Worked Problems in Binder Design: An AraC Family Transcriptional Regulator

The surface this binder covers has two characters. One part is helical and rich in arginine, histidine and glutamine; the other is made of loops, where phenylalanines and a proline offer greasy contacts. The target is an AraC family transcriptional regulator from Burkholderiaceae, a member of a family best known for binding DNA and controlling genes. The binder is a 94-residue minibinder.

Target sequence: MLSPSPASSSSAPEFAGANRHTTRAPDRVSRAVQRAVDFIDAGFAQPISLSDLAAVAELSMSRFAVRFSAEMGVSPQQYVRLVRVRHAQRLLRRGLPASIVAAEVGFFDQSHLCRHFKRVLGTTPREWLSADC

Starting design: MEELKERLEELLEELREVIEELKEIKENENSSEAKREFRRKKREFKRLIDEFDEVWDAYKEALDKADEDVEEEKRYLDELYDETDELYNELYKL

Here is the predicted structure of the unmutated complex.
Amino acid sequence: MLSPSPASSSSAPEFAGANRHTTRAPDRVSRAVQRAVDFIDAGFAQPISLSDLAAVAELSMSRFAVRFSAEMGVSPQQYVRLVRVRHAQRLLRRGLPASIVAAEVGFFDQSHLCRHFKRVLGTTPREWLSADC
Amino acid sequence: MEELKERLEELLEELREVIEELKEIKENENSSEAKREFRRKKREFKRLIDEFDEVWDAYKEALDKADEDVEEEKRYLDELYDETDELYNELYKL
């Protein structure tokens, strides 16, 4: 329950461990949840509301939120944040300013990016970049 | 702990009110006064978000130190955080 679902943290384990092996989620993700995941992965840079995702999944908002969380181990909103932060990391490493990165990955502004970047990674973008030797 | 939860709920309601005020400012015209007021209310939204995050962190820390089973409270805490994202979506559309 408290399950530290590996989907939430990138703090040590480097997602690079995403081998070809099957995890507990991919083979058991319903078609509805898969449609939402695909929509997020393709459209994360635009505003995404819960109602947008529920419509893509062809479920009510409450049913969608419950099913997504049960199957993915994280809320739909948390999944969107994780995808955006992952892309933000790549853009920051290319030297883009955080204000530009925020817009590119779908956050409202730099402070919104920093808010979620810190929540997901435990450090601000600036601290994260300086720790990267 | 109940004080921190209630404060988060109050802050979320204040955030919703600021969003509604921003919508009204946007609907009532594009004068320079309206644009200045809109920017001022956006700054208020961000200040409330900062306070929400401080209280959120304090409540999370208290729940992490609790001896009792607080998993439902932790899930509720995450739901409150997620609601602030829905408010950001509304702000983005303005």
């Amino acid at each position: 329950m408290l399950s530290p679902s590996p989907a939430s943290s990138s703090s040590a384990p480097e997602f690079a461990g995403a081998n070809r092996h099957t995890t507990r989620a991919p083979d058991r993700v319903s078609r509805a949840v898969q449609r939402a995941v695909d929509f997020i992965d393709a459209g994360f840079a635009q505003p995404i509301s819960l109602s947008d995702l529920a419509a893509v999944a062809e479920l009510s908002m409450s049913r969608f939120a419950v099913r997504f969380s049960a199957e993915m181990g994280v809320s739909p909103q948390q999944y969107v944040r994780l995808v955006r932060v992952r892309h933000a990391q790549r853009l920051l490493r290319r030297g883009l300013p955080a204000s530009i990165v925020a817009a590119e990955v779908g956050f409202f502004d730099q402070s919104h990016l920093c808010r979620h970047f810190k929540r997901v990674l435990g450090t601000t973008p600036r601290e994260w970049l300086s720790a990267d030797c | 702990m109940e004080e921190l939860k209630e404060r988060l709920e109050e802050l979320l309601e204040e955030l919703r009110e600021v969003i509604e005020e921003l919508k009204e400012i946007k609907e009532n015209e594009n004068s320079s006064e309206a644009k200045r007021e809109f920017r001022r209310k956006k700054r208020e939204f961000k200040r409330l978000i900062d306070e929400f995050d401080e209280v959120w962190d304090a409540y999370k820390e208290a729940l992490d130190k609790a001896d009792e089973d607080v998993e439902e409270e932790k899930r509720y805490l995450d739901e409150l955080y997620d609601e602030t994202d829905e408010l950001y979506n509304e702000l983005y559309k303005l």

In the starting design, binder helices 2 and 3 face the target. Asp53, Asp82 and Asp85 form salt bridges with target arginines Arg81, Arg115 and Arg119, while Tyr88, Leu91 and Tyr92 lie against target Phe108. Structures and binding changes alike are computed, and no measurement has confirmed them. Each mutant is compared with the working design, meaning the best one so far.

Mutant 1. Problem: Two substitutions are made in binder helix 3, tyrosine 88 to histidine and leucine 91 to phenylalanine. How does the mutant compare with the starting design? Solution: It is a far poorer predicted binder, so the working design is unchanged. There, Tyr88 touches target Phe108 and His112, and Leu91 touches Phe108. The mutant's placement is too uncertain for its new contacts to be read. Histidine's greater polarity may suit Phe108 less well, but the two substitutions cannot be separated.

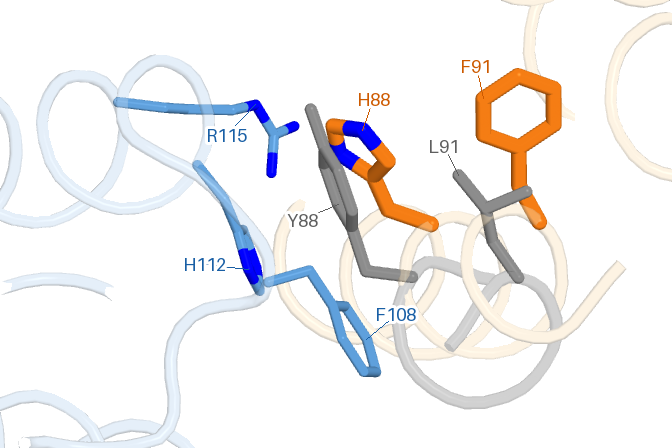
Tyrosine 88 to histidine and leucine 91 to phenylalanine, with old side chains gray, new ones orange, and target Phe108, His112 and Arg115 blue. Each close-up shows one of several predicted models, with close polar atoms joined by dashes; the description keeps to bonds found in a majority of the models.

Mutant 2. Problem: Asparagine 89 to threonine is a single substitution in helix 3, near the target's Pro47 loop. Is it beneficial? Solution: Yes, it is favored by the calculation, and threonine 89 is carried forward. Asn89 only grazes target Pro47, whereas Thr89 touches Pro47, Ile48 and Ser49 and hydrogen-bonds to the backbone of Ile48. Nearby, Glu86 gains contact with Ser49 and a hydrogen bond to the backbone of Leu50, and Asp85 meets Gln77. Threonine's methyl group probably suits this partly greasy loop.

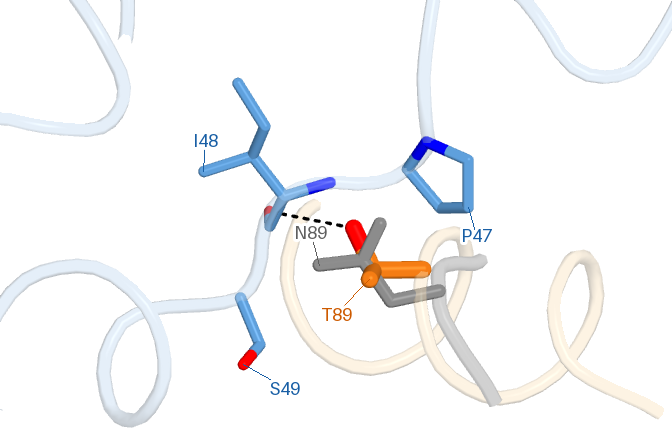
Asparagine 89 to threonine, beside target Pro47, Ile48 and Ser49.

Mutant 3. Problem: Aspartate 85 to lysine reverses a charge in helix 3, and tyrosine 92 to leucine removes an aromatic ring near its end. What is the combined effect? Solution: The pair is strongly disfavored by the calculation and is not kept. In the working design, Asp85 forms salt bridges with target Arg81 and Arg115, hydrogen-bonds to His116 and touches Gln77; Tyr92 touches Pro47, Gly106 and Phe108. No reliable placement emerges for the mutant. Lysine's positive charge is probably unwelcome beside two arginines, though leucine's share is unknown.

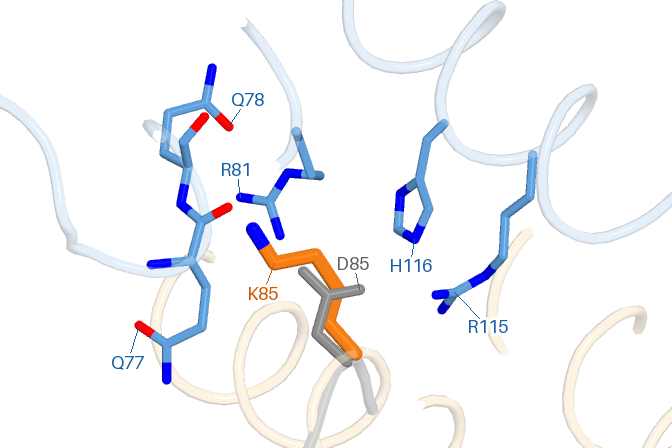
Aspartate 85 to lysine, with the mutant laid onto the earlier design's placement, near target Gln77, Gln78, Arg81, Arg115 and His116.

Mutant 4. Problem: Aspartate 53 to serine, in helix 2, swaps a charged side chain for a small neutral one. Does the score rise or fall? Solution: It falls; the mutant is inferior by the score and is dropped. Asp53 touches target Arg115 and forms a salt bridge with it, while Ser53 keeps only a hydrogen bond. Ile49 and Thr84 also lose their contacts with Arg115. Asp50 gains a salt bridge to Arg115 and Tyr88 a hydrogen bond, but these apparently do not make up for the charge lost at position 53.

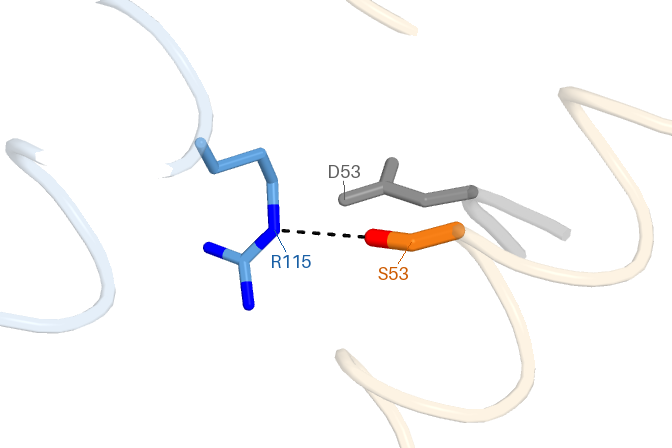
Aspartate 53 to serine, facing target Arg115.

Mutant 5. Problem: Aspartate 57 to glutamate keeps its charge in helix 2, while aspartate 85 to threonine loses one in helix 3. Does the pair help? Solution: No, it is predicted to be highly deleterious, and the working design stands. There, Asp57 has no lasting target contact, whereas Asp85 engages Arg81, Arg115, His116 and Gln77. The mutant has no dependable placement to compare. Losing the negative charge at position 85 is the likelier cause, but this pair does not prove it.

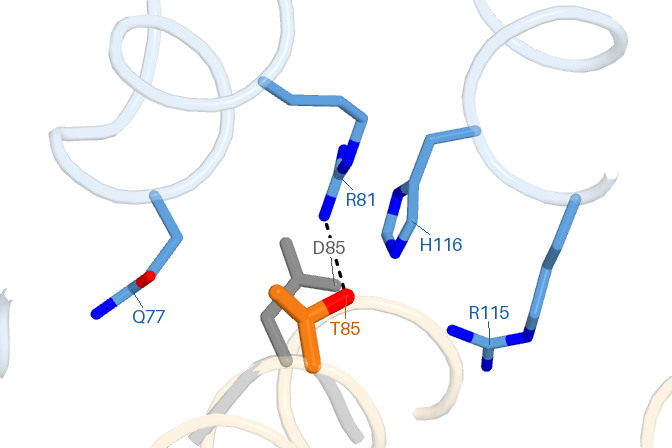
Aspartate 85 to threonine, near target Gln77, Arg81, Arg115 and His116.

Mutant 6. Problem: Aspartate 82 to glutamate, in helix 3, lengthens the side chain and keeps its charge. Is the extra length tolerated? Solution: Not well; the mutant is predicted to bind more weakly and is set aside. Asp82 hydrogen-bonds to target Ser75, touches Gln77 and forms a salt bridge with Arg81. Glu82 keeps only the salt bridge. Tyr81 also loses contact with Arg81, and Glu86 with Ser49, despite a few new contacts elsewhere. The shorter acid seems to fit better here.

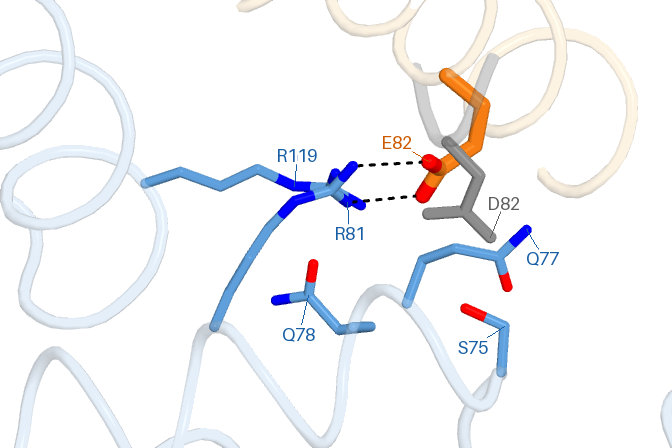
Aspartate 82 to glutamate, near target Ser75, Gln77, Gln78, Arg81 and Arg119.

Mutant 7. Problem: Leucine 91 to isoleucine reshapes a greasy side chain, and lysine 93 to alanine trims a charged one, both in helix 3. What follows? Solution: The mutant is a poorer predicted binder, and neither substitution is kept. Ile91 still touches target Phe108, as Leu91 does. Ala93 loses Lys93's contact with Pro47 and its salt bridge with Asp52. That loss of charge and reach may explain the result, though isoleucine's effect is not isolated.

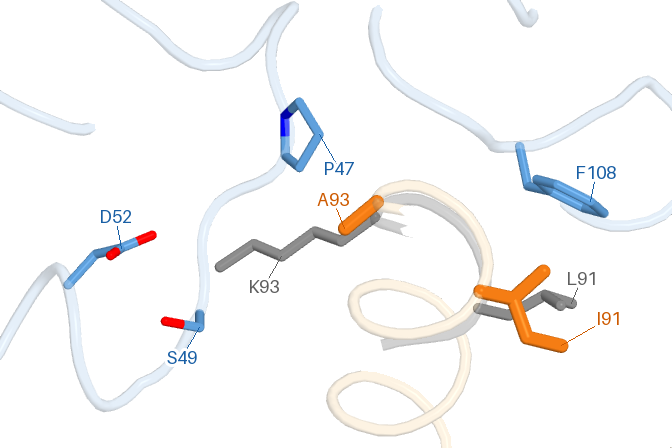
Leucine 91 to isoleucine and lysine 93 to alanine, near target Pro47, Ser49, Asp52 and Phe108.

Mutant 8. Problem: Tyrosine 92 to phenylalanine removes one hydroxyl group from helix 3. Does the hydroxyl matter? Solution: Apparently not; the substitution is predicted to be neutral, and tyrosine stays. Phe92 keeps the contacts with target Pro47, Gly106 and Phe108 and adds Phe107, while Lys42 reaches Phe108. These additions bring no predicted gain.

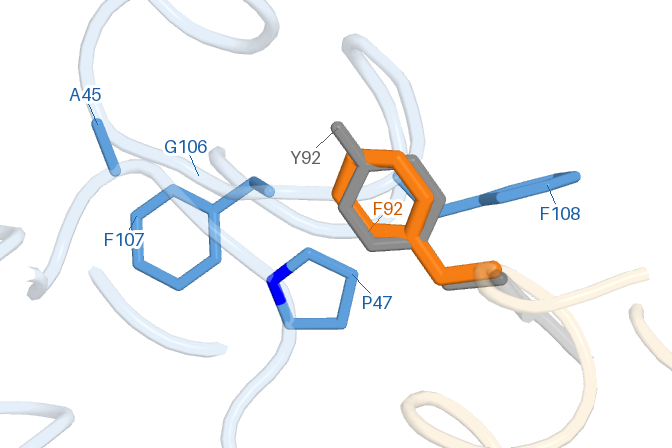
Tyrosine 92 to phenylalanine, near target Ala45, Pro47, Gly106, Phe107 and Phe108.

Mutant 9. Problem: Isoleucine 49 to glutamine puts a polar side chain into helix 2. How does it fare? Solution: It is inferior by the score, so isoleucine stays. Both side chains touch target Arg115, and the only recorded loss is Asp85's contact with Gln77. The contacts explain little of this result.

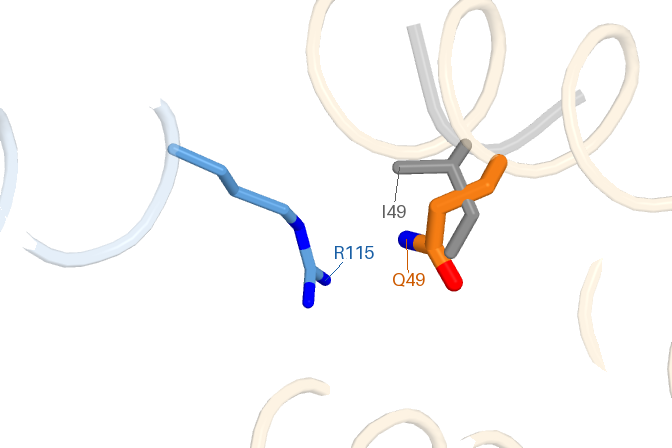
Isoleucine 49 to glutamine, beside target Arg115.

Mutant 10. Problem: Aspartate 82 to histidine revisits a position in helix 3, now with a ring in place of the acid. Can histidine take over? Solution: No, the calculation disfavors it heavily, and aspartate remains. His82 keeps the hydrogen bond to target Ser75 and the contact with Gln77, but has only a hydrogen bond to Arg81 where Asp82 has a salt bridge. Glu86 also loses Ser49 and the backbone of Leu50. An acid probably suits Arg81 better.

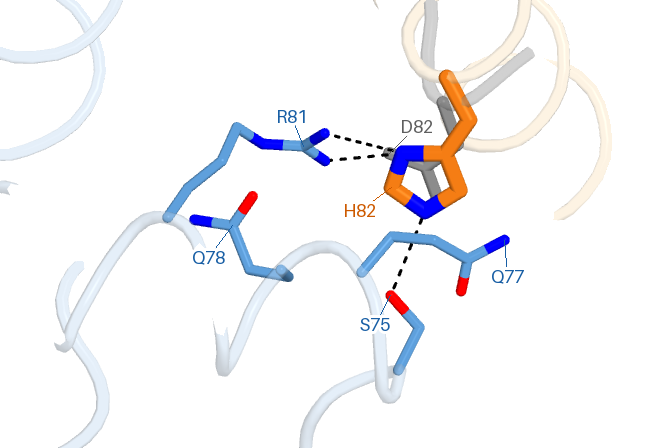
Aspartate 82 to histidine, near target Ser75, Gln77, Gln78 and Arg81.

Mutant 11. Problem: Glutamate 86 to glutamine and tyrosine 92 to asparagine are made together in helix 3. Is the result a tighter or weaker predicted binder? Solution: Much weaker, and both are rejected. Glu86 touches target Ser49 and Leu50 and hydrogen-bonds to Gln77 and the backbone of Leu50; Gln86 merely brushes Leu50 and Gln77. Asn92 keeps Pro47 and Phe108 but loses Gly106. Small, polar asparagine may suit the greasy loops poorly, but the blame cannot be divided.

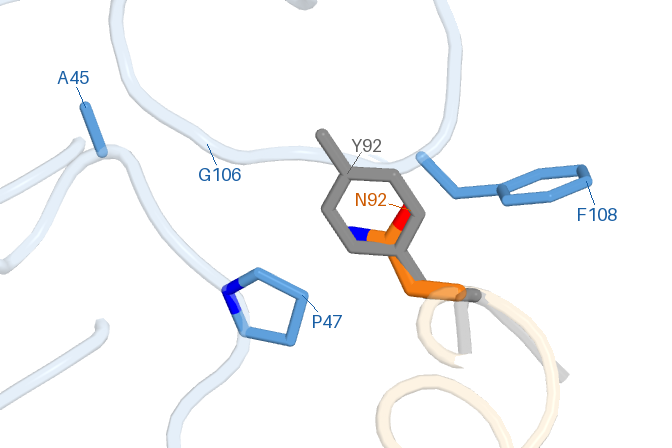
Tyrosine 92 to asparagine, near target Ala45, Pro47, Gly106 and Phe108.

Mutant 12. Problem: Tyrosine 92 to methionine and lysine 93 to arginine change neighbors near the end of helix 3. Does the pair improve the working design? Solution: It does; the mutant is predicted to bind more tightly, and both substitutions are carried forward. Met92 keeps target Pro47 and Phe108 and exchanges Gly106 for Phe107. Arg93 keeps Lys93's contact with Pro47 and its salt bridge with Asp52, and adds a hydrogen bond to the backbone of Pro47. That bond may help, but the gain belongs to the pair.

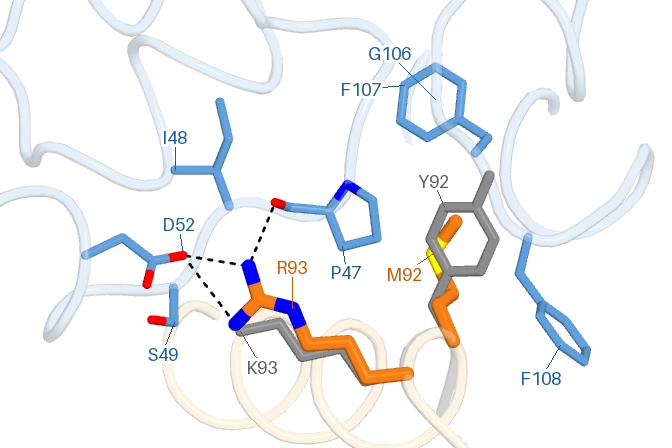
Tyrosine 92 to methionine and lysine 93 to arginine, near target Pro47, Ile48, Ser49, Asp52, Gly106, Phe107 and Phe108.

Mutant 13. Problem: Asparagine 30 to aspartate lies in a binder loop, and tryptophan 56 to histidine lies in helix 2. Does the score move? Solution: Hardly; the pair is predicted to be neutral and is not adopted. Residue 30 has no lasting target contact before or after. Trp56 lies against target Arg119, which His56 only skims. Losing that contact has no visible cost here, although two opposing effects could cancel.

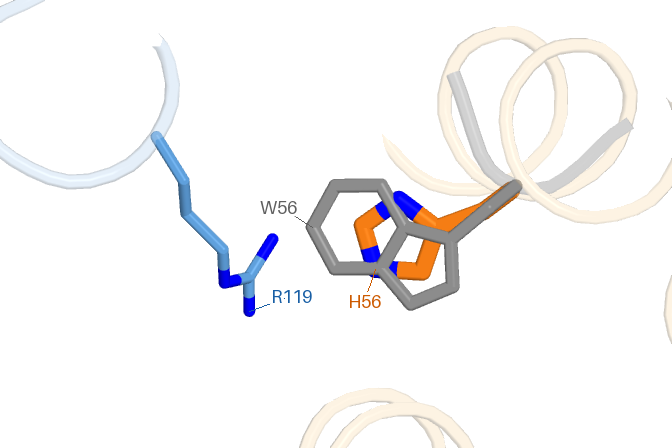
Tryptophan 56 to histidine, beside target Arg119.

Mutant 14. Problem: Glutamate 6 to arginine reverses a charge in helix 1. Is the change felt? Solution: No real difference is predicted, and glutamate stays. Neither side chain has a lasting target contact, which fits the neutral result.

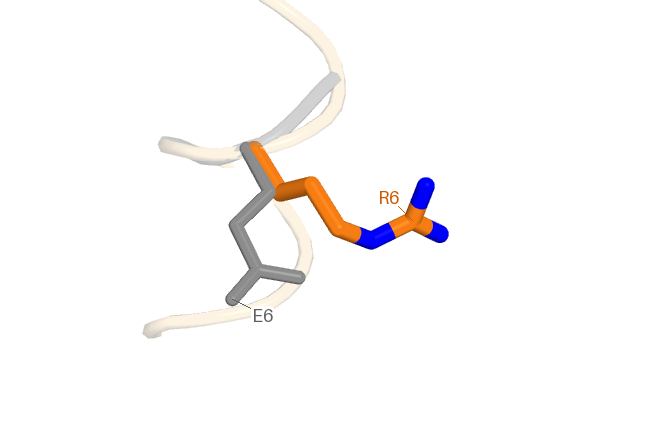
Glutamate 6 to arginine, with no target residue close enough to be drawn.

Mutant 15. Problem: Isoleucine 49 to tryptophan and aspartate 53 to tyrosine place two large rings in helix 2. Do they strengthen the interface? Solution: Quite the reverse; the mutant is far inferior by the score and is discarded. Trp49 leaves target Arg115 for Phe108 and His112. Tyr53 touches His112 and Arg115 and hydrogen-bonds to His112 and His116, but Asp53's salt bridge with Arg115 is gone. Tyr81 and Thr84 lose Arg115 too. An uncharged ring probably cannot replace the acid, though tryptophan's part is unresolved.

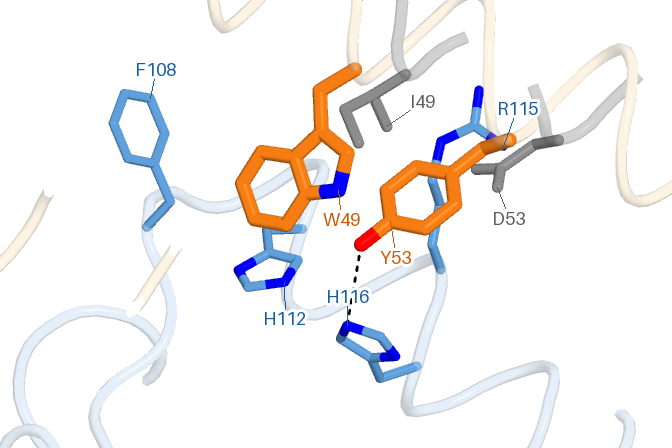
Isoleucine 49 to tryptophan and aspartate 53 to tyrosine, near target Phe108, His112, Arg115 and His116.

Mutant 16. Problem: Threonine 84 to asparagine and arginine 93 to glutamine both fall in helix 3. Is the pair tolerated? Solution: No, it is predicted to be severely deleterious, and the working design is retained. The binder settles differently on the target. Asn84 keeps the hydrogen bond to target Arg115, but Gln93 gives up Pro47 and Asp52 for Phe108. Lys46 also loses its salt bridge with Asp109. Neutral glutamine cannot form arginine's salt bridge, a plausible but unisolated cause.

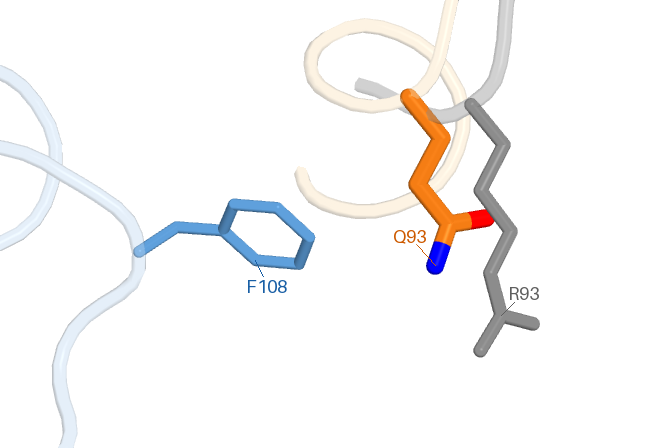
Arginine 93 to glutamine, with the old binder laid onto the new placement, near target Phe108.

The best design overall is therefore mutant 12, which carries threonine 89, methionine 92 and arginine 93. It is predicted to bind far more tightly than the starting design.

Best design: MEELKERLEELLEELREVIEELKEIKENENSSEAKREFRRKKREFKRLIDEFDEVWDAYKEALDKADEDVEEEKRYLDELYDETDELYTELMRL

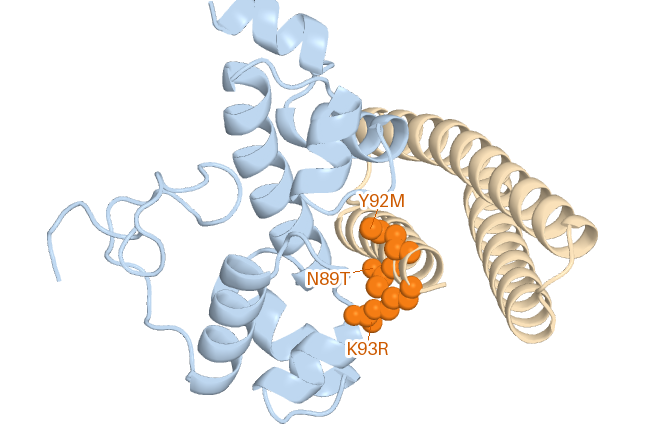
The whole complex, target pale blue and binder pale orange, with side chains that differ from the starting design shown as orange spheres.

What does this target want from a binder? The predictions favor acids facing its arginines. Aspartate at 82 is best supported, since both glutamate and histidine score worse alone. Aspartate at 53 is supported by the serine mutant. Position 85 also appears to need its negative charge, although both of its substitutions came with partners.

Along the Pro47 loop, the predictions favor threonine at 89 and, less certainly, a long, positively charged side chain at 93 to meet Asp52. Beside the phenylalanines, position 92 accepts tyrosine or phenylalanine equally, and methionine within a successful pair. Tyr88 and Leu91 are best left in place, though their evidence comes only from paired substitutions, as does that for Glu86. Isoleucine at 49 is preferred to glutamine for reasons the contacts leave unclear.

What to avoid is removing or reversing the acids that face arginine, and trimming the charge at 93. New contacts alone are no guarantee of a better prediction, and changes far from the interface, as at position 6, may do nothing.